User: The target is 2-amino-4-hydroxy-6-hydroxymethyldihydropteridine pyrophosphokinase from Flavobacteriales: MIFARIKLIFKFNILKKSIIYFSLGTNIGNRKFNLINCISRINKNIGKVEKISSIYKNPAIGFDGDFFFNCCIEVSSFLAVKDVLSGILSIEKEMGRTKRLANEYESRIIDIDIILFGNIIVNNKKLVIPHPRYRHRDFVLVPLLEINNKLEDPQSGQLISVFLDSIQKNKMIEKFDF
My starting design is a 67-residue minibinder: MTKEEVRKLLREALKKVEEKYGSEFYERHKKRFEELLDIVEEGEFEDPEFIARFLLMKLDQHLERVR

Predicted starting complex, target first:
Amino acid sequence: MIFARIKLIFKFNILKKSIIYFSLGTNIGNRKFNLINCISRINKNIGKVEKISSIYKNPAIGFDGDFFFNCCIEVSSFLAVKDVLSGILSIEKEMGRTKRLANEYESRIIDIDIILFGNIIVNNKKLVIPHPRYRHRDFVLVPLLEINNKLEDPQSGQLISVFLDSIQKNKMIEKFDF
Amino acid sequence: MTKEEVRKLLREALKKVEEKYGSEFYERHKKRFEELLDIVEEGEFEDPEFIARFLLMKLDQHLERVR
């Protein structure tokens, strides 16, 4: 009995705690509230939210409902990559279903992307980490640098600030506080 | 924790801001304080305790910036 408890404590203590960076995006409804609600759900169901960036507004082509609010968050979690993926998909589904019942046109309220997951590299049909397109997205790089300006890309070994410097010129994204 | 308790905590914190810094200061920043209160009213919270900590943190950050 005592050895089984010691093994359980030992096993739990050696469980890998990972630092995860998410990018959150929303272009429907009360965008600020959608981000806050999503962050609250991540904190409850995925891991402890350690840092939250400002909101960044991205203009979109089309009607006035087509702009995005984006932010990034740093989360510490003991969940495996598969369970984190399953958890964020569940959050996206739950938030999207609530909006359908609220008489809105069917759409995805929230997009949750895993940008980095510690220093791991995943490349399969279901999941690519680091996120395959983040290195060219100012709406990801800018908020990431806000919350960790020393963050490195585990695949290239470069600081993510190098990626932002290589994106040409005009930053069209506007910063807001929550 | 309930939504009503979150609302009460934030309103009590804002009352203390006015007591500490005065009514002129409070009026100057009233738009920001109302924005934080609006977050409380917008919907249901799965984690009300997190929301309370988040809003109080945002209030503290604003005060550090402007005082």
What does the site look like?

Model: All structures and binding outcomes here are computed predictions, not measurements. The target offers a helix face bearing F33, I36 and S40, beside nonpolar I52 and F178. The binder covers this surface with I39 from its second helix, F45 from a loop, and F50, I51 and F54 from its third helix. Binder E46 pairs with target R41, and binder R32, K58 and R65 with target D177. Each mutant is compared with its parent, the best design so far.

User: I only have budget for mutants that improve binding. Does R32K+E42L qualify?

Model: It doesn't; predicted binding goes down. Lysine at binder position 32 keeps the hydrogen bond to the backbone of target F178, but both it and binder K58 lack the parent's salt bridges to target D177. The leucine still touches target F33 but cannot hydrogen-bond to N30. Either polar loss could matter.

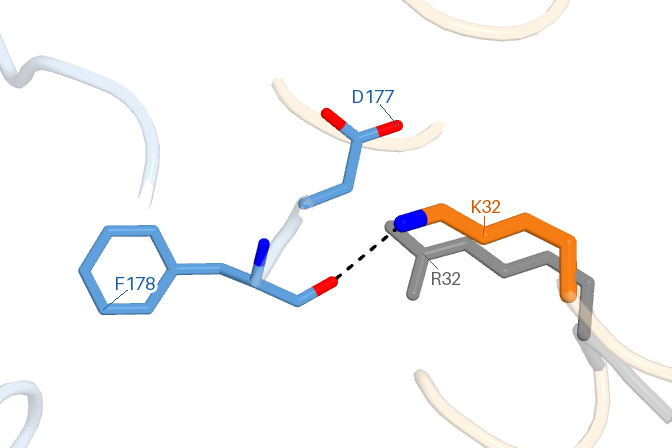
R32K beside target D177 and F178, with the old side chain gray, the new one orange and target residues blue. The close-ups each come from a single predicted structure, whose polar contacts are dashed; the text counts only contacts that most of the models share.

User: True or false: E42Q+K58R makes the design a weaker binder.

Model: True, it is predicted to be weaker. Glutamine preserves the contacts with target N30 and F33. Arginine stays against target F178, yet binder positions 58 and 32 both lose their salt bridges to target D177. Keeping a positive charge apparently does not ensure the geometry for pairing.

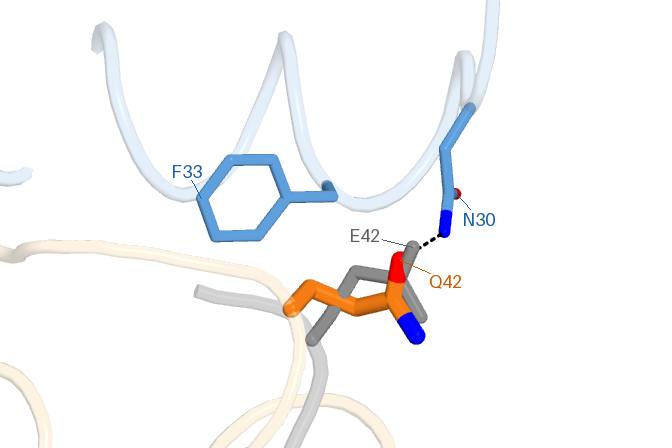
E42Q beside target N30 and F33.

User: If E46K+I51F were adopted, would it be worth keeping?

Model: No, modelled binding declines. Reversing the loop's charge removes the salt bridge to target R41 and the hydrogen bond to N45, a plausible cost. Meanwhile, binder position 51 moves from target S40 to I36, and neighbouring contacts rearrange, so the blame cannot be assigned cleanly.

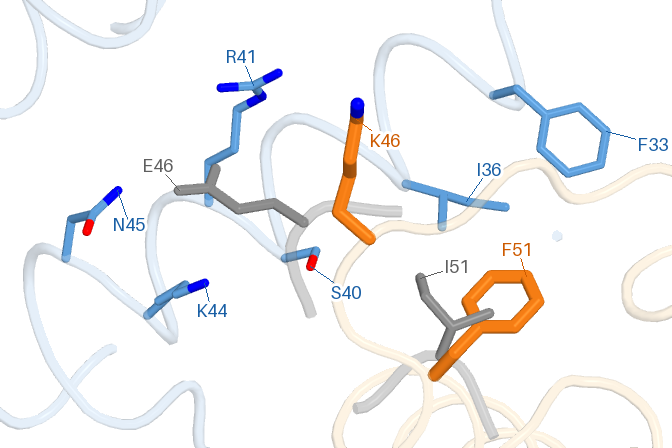
E46K+I51F near target I36, S40, R41 and N45.

User: Does E24S+E46D earn a place in my budget?

Model: It doesn't; computed binding drops. Binder position 24, in the second helix, has no lasting target contact either way. The shorter aspartate retains the salt bridge to target R41 and trades a hydrogen bond with target N45 for a backbone one with K44. That exchange does not clearly explain the decline.

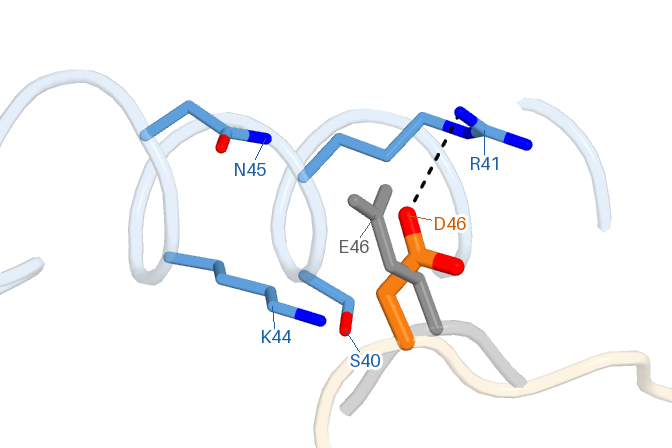
E46D near target S40, R41, K44 and N45.

User: True or false: F50Q+K58R weakens binding.

Model: True, predicted binding is far weaker, and the mutant has no reliable placement on the target. Binder F50 normally rests against target I39, S40 and N43. Polar, flexible glutamine probably replaces that broad ring poorly, though K58R may contribute too.

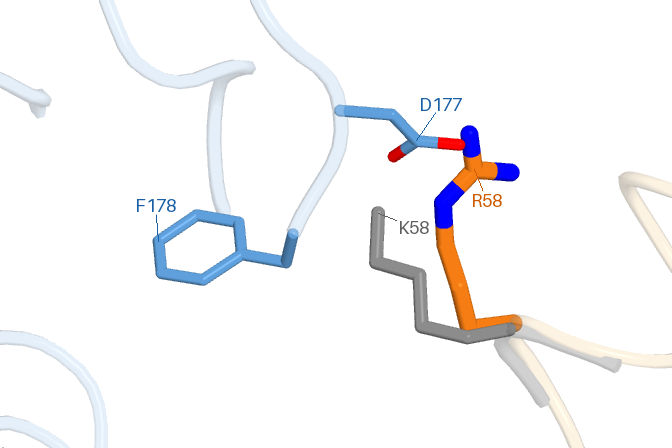
K58R near target D177 and F178, with the mutant laid onto the parent's pose.

User: Would D38E+I39M be worth keeping for binding?

Model: No, binding is expected to decline. In the binder's second helix, position 38 goes from no stable contact to grazing target F33. Methionine reaches target K32, F33, I36 and F178, where isoleucine meets only I36. Binder E46 loses its hydrogen bond to target N45, but the contacts give no clear cause. Touching more residues need not help.

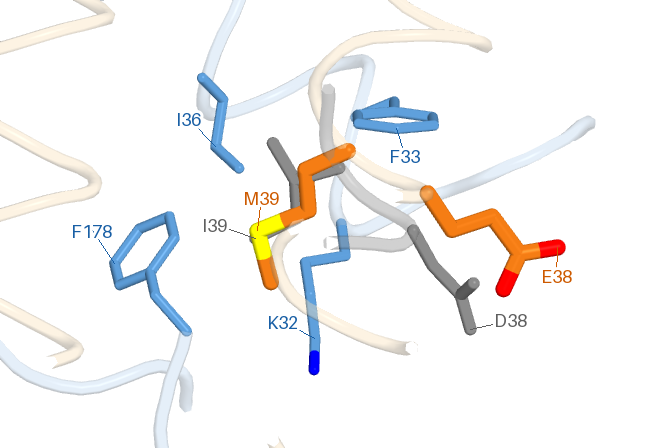
D38E+I39M near target K32, F33, I36 and F178.

User: Is R32F+F50T+K58N an improvement I should pay for?

Model: It isn't; predicted binding falls steeply, and no dependable complex emerges. The mutations remove two positive partners of target D177 and shrink the ring lying against the target helix to a small threonine. Their separate costs are unknown.

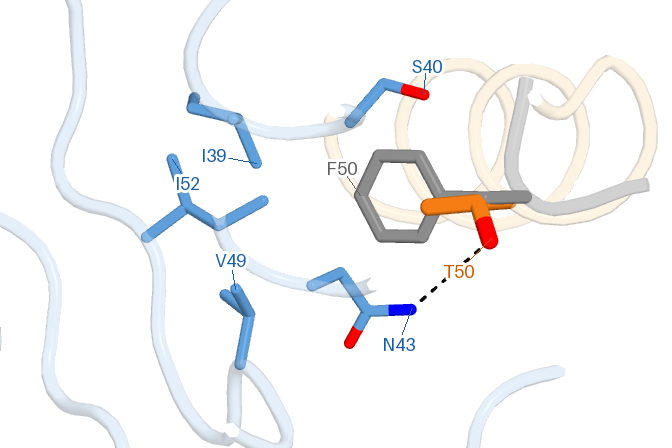
F50T near target I39, S40 and N43.

User: True or false: E42T+F54H gives a weaker binder.

Model: True, much weaker by prediction, with its position on the target uncertain. The parent's F54 sits among target I36, I52 and F178, a greasy patch that probably suits polar histidine less well. Threonine may also be too short to reproduce glutamate's contacts with target N30 and F33.

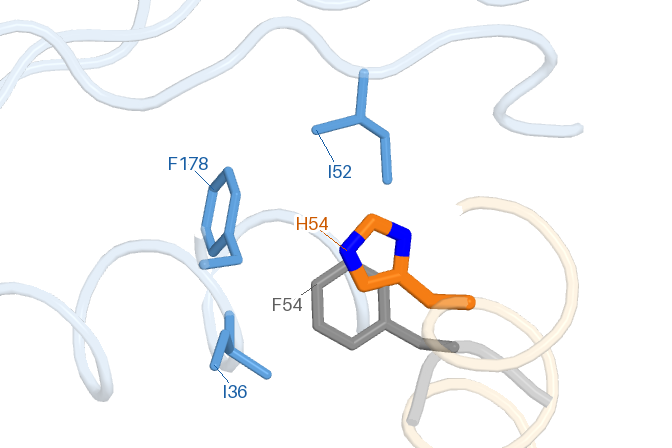
F54H among target I36, I52 and F178.

User: If I adopted D47E+F50Y+I51E, would I want to keep it?

Model: No, computed binding declines sharply, and the new contacts cannot be trusted. In the parent, loop residue D47 only skims the target, while F50 and I51 both lie against target S40. Adding a hydroxyl and a charge there may bury groups that prefer water.

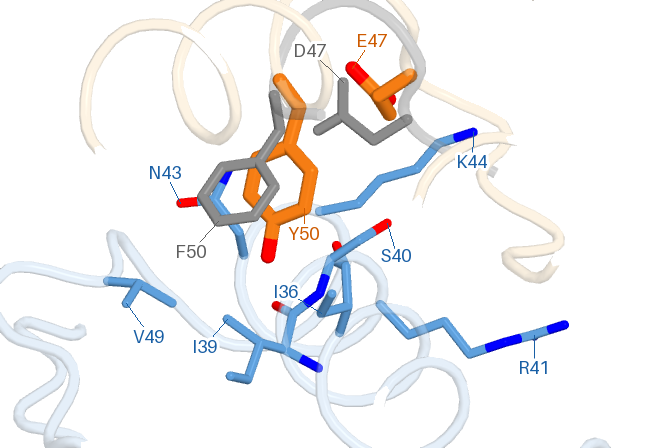
D47E+F50Y near target S40, N43 and K44, with the mutant overlaid on the parent's pose.

User: Does L36Y+E42Q+F54L qualify for my budget?

Model: It doesn't; predicted binding goes far down, with no settled binding arrangement. Leucine remains nonpolar but may not fill the space phenylalanine occupies among target I36, I52 and F178. The mutant also enlarges binder L36, which just brushes target F178, and neutralizes binder E42, so the cause is unresolved.

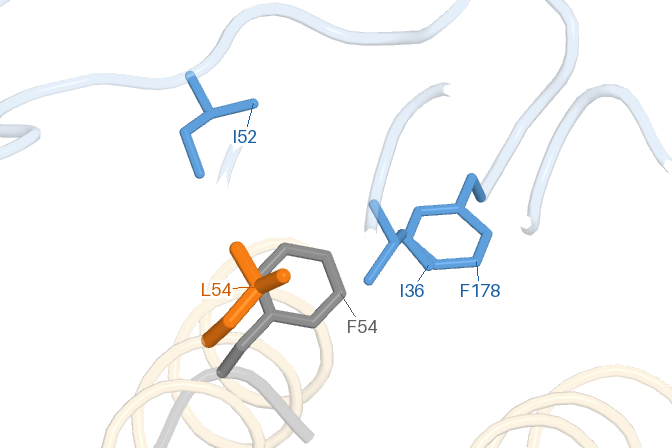
F54L among target I36, I52 and F178.

User: True or false: E46D+F50Y weakens binding.

Model: True, the predicted loss is large, and the binder cannot be placed with confidence. E46D still permits a defined complex when paired with E24S, which casts suspicion on F50Y. Its hydroxyl may fit poorly where the parent's ring meets target I39, S40 and N43.

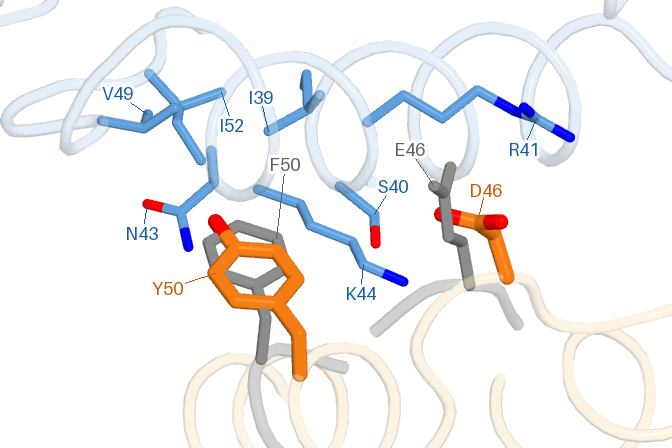
E46D+F50Y near target I39, S40, R41 and N43.

User: Would E44Q+F45W+D47L be worth adopting?

Model: No, modelled binding deteriorates greatly, leaving no trustworthy pose. In the parent's loop, F45 leans on target F33, while E44 and D47 make only glancing contact. A bulkier ring or the loss of two acids might disturb the loop's fit.

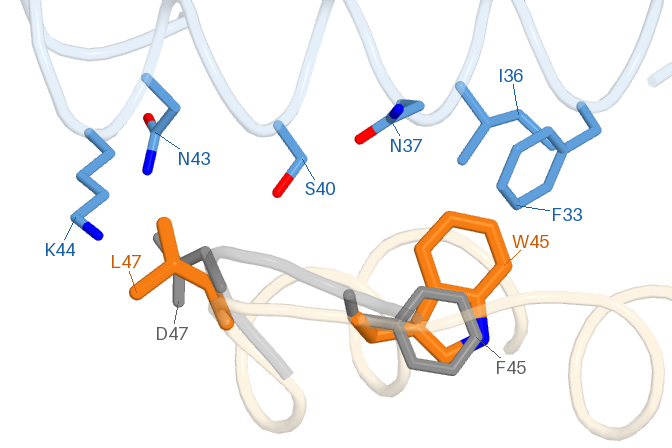
F45W+D47L near target F33, S40, N43 and K44.

User: Should my budget stretch to L36R+E46D?

Model: No, predicted binding goes down. The new arginine takes over the hydrogen bond to target F178's backbone from binder R32, and binder E35 gains a salt bridge to target K32. However, binder R32 and K58 stop pairing with target D177, and the aspartate touches target R41 without a salt bridge. The losses seem to outweigh the gains.

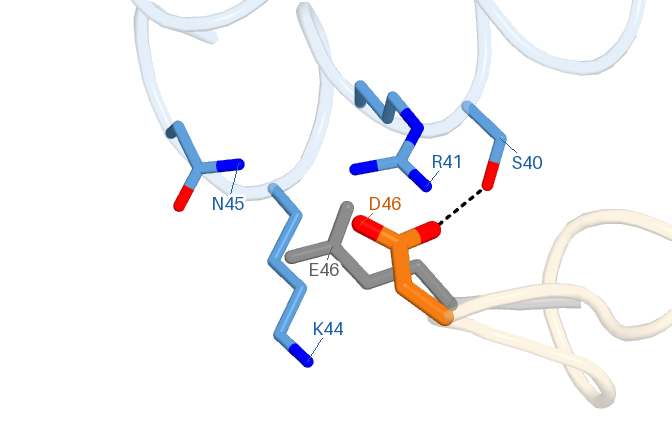
E46D near target S40, R41, K44 and N45.

User: True or false: I51M+M57L+R65A makes a weaker binder.

Model: False, it is predicted to bind far more strongly, and it becomes the parent. Along the binder's third helix, position 51 moves from target S40 to I36, and position 57, previously without a stable contact, settles on target I52. Alanine gives up a salt bridge to target D177.

The pose also shifts: binder I39 leaves target I36 for F33 and F178, and binder E42 swaps its hydrogen bond to target N30 for a salt bridge to target K32. Better nonpolar matching is a plausible reason, but no single mutation can take the credit.

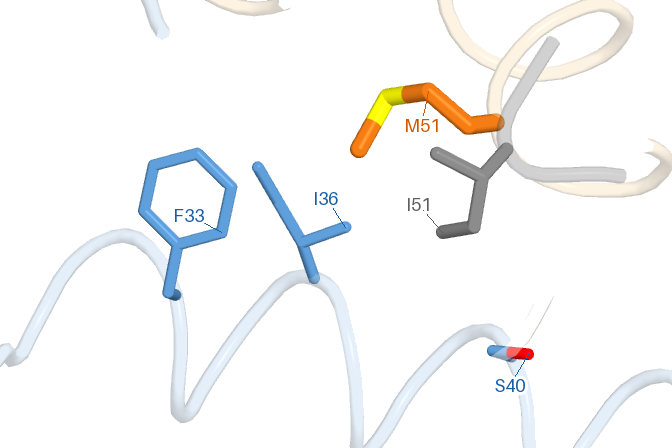
I51M near target F33, I36 and S40.

User: If E44D+R53Y were added to that parent, would it be worth keeping?

Model: Yes, predicted binding improves, and both mutations carry forward. The loop aspartate keeps a backbone hydrogen bond with target N37 and adds contact with F33. In the third helix, an arginine that hardly reaches target N43 becomes a tyrosine hydrogen-bonded to the backbone of target V49. Either could help secure the interface's edge.

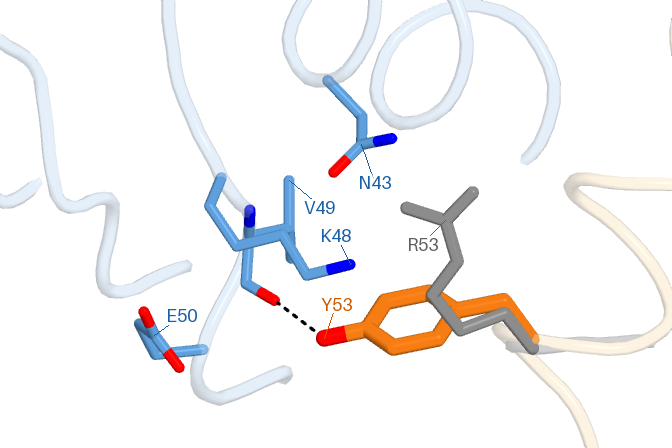
R53Y near target N43, K48, V49 and E50.

User: Does D44T+K58A qualify as an improvement?

Model: It doesn't; computed binding falls a long way. In this parent, K58 lies against target I52, hydrogen-bonds to the backbones of I52 and S53, and pairs with D177. Alanine merely grazes target I52. Threonine loses the contact with target F33 and only brushes N37. Losing lysine's reach and charge looks costly, though its effect is not isolated.

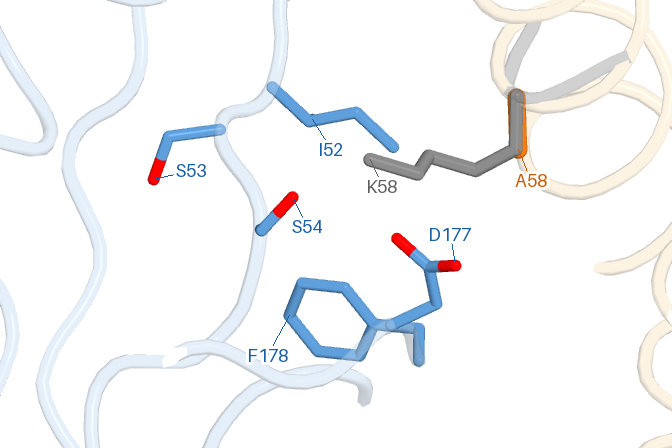
K58A near target I52, S53 and D177.

User: True or false: I39L+R67Q weakens binding.

Model: False, predicted binding strengthens, making this the new parent. Leucine keeps isoleucine's contacts with target F33 and F178 and adds target K32 and I36. Binder position 67 has no persistent contact before or after. Methionine at 39 reaches the same residues in an earlier, losing mutant, so any advantage may depend on leucine's shape or the accompanying mutations.

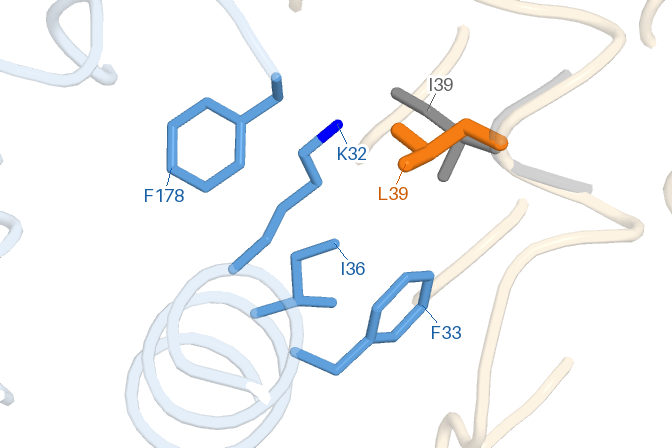
I39L among target K32, F33, I36 and F178.

User: Would L39V+Y53F+F54Y be worth keeping?

Model: No, modelled binding declines steeply. The smaller valine retains only target F33. Without its hydroxyl, binder residue 53 loses the hydrogen bond to target V49, and it also leaves target K48. Tyrosine at 54 keeps target I36 and I52 but loses F178, as does binder R32. The interface appears to loosen in several places.

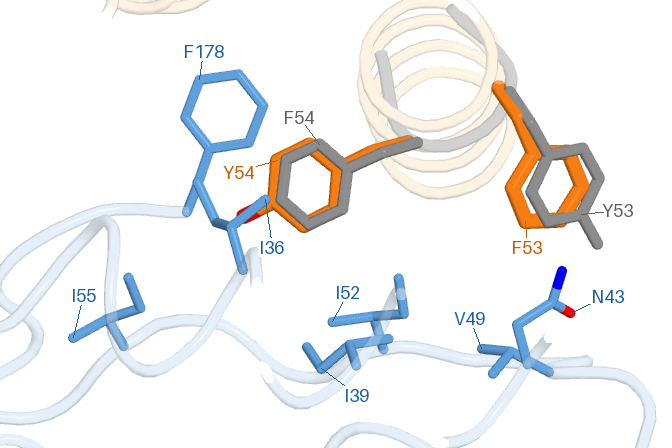
Y53F+F54Y near target I36, V49, I52 and F178.

User: Which design comes out best overall?

Model: The one carrying I39L+E44D+I51M+R53Y+M57L+R65A+R67Q, predicted to bind far better than the start: MTKEEVRKLLREALKKVEEKYGSEFYERHKKRFEELLDLVEEGDFEDPEFMAYFLLLKLDQHLEAVQ

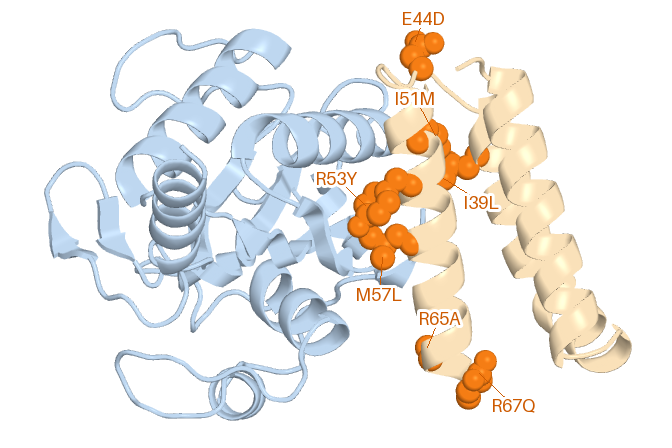
The whole final complex, with the target pale blue, the binder pale orange and side chains that differ from the start as orange spheres.

User: What does this target want from a binder?

Model: The predictions favor a nonpolar core with polar anchors around it, though each preference is inferred from combined mutations. The core uses binder F50 against the target helix and F54 among target I36, I52 and F178. Around them, binder F45 and L39 cover target F33, binder M51 meets target I36, and binder L57 meets target I52.

At the rim, they favor binder R32 and K58 for target D177, and glutamates at 42 and 46 for target K32 and R41. Binder D44 and Y53 supply hydrogen bonds to target N37 and V49, while binder R65 appears dispensable.

They disfavor replacing either core phenylalanine, even with tyrosine, shortening or reversing the acid at binder 46, shrinking binder 39 to valine, and exchanging binder K58, even for arginine.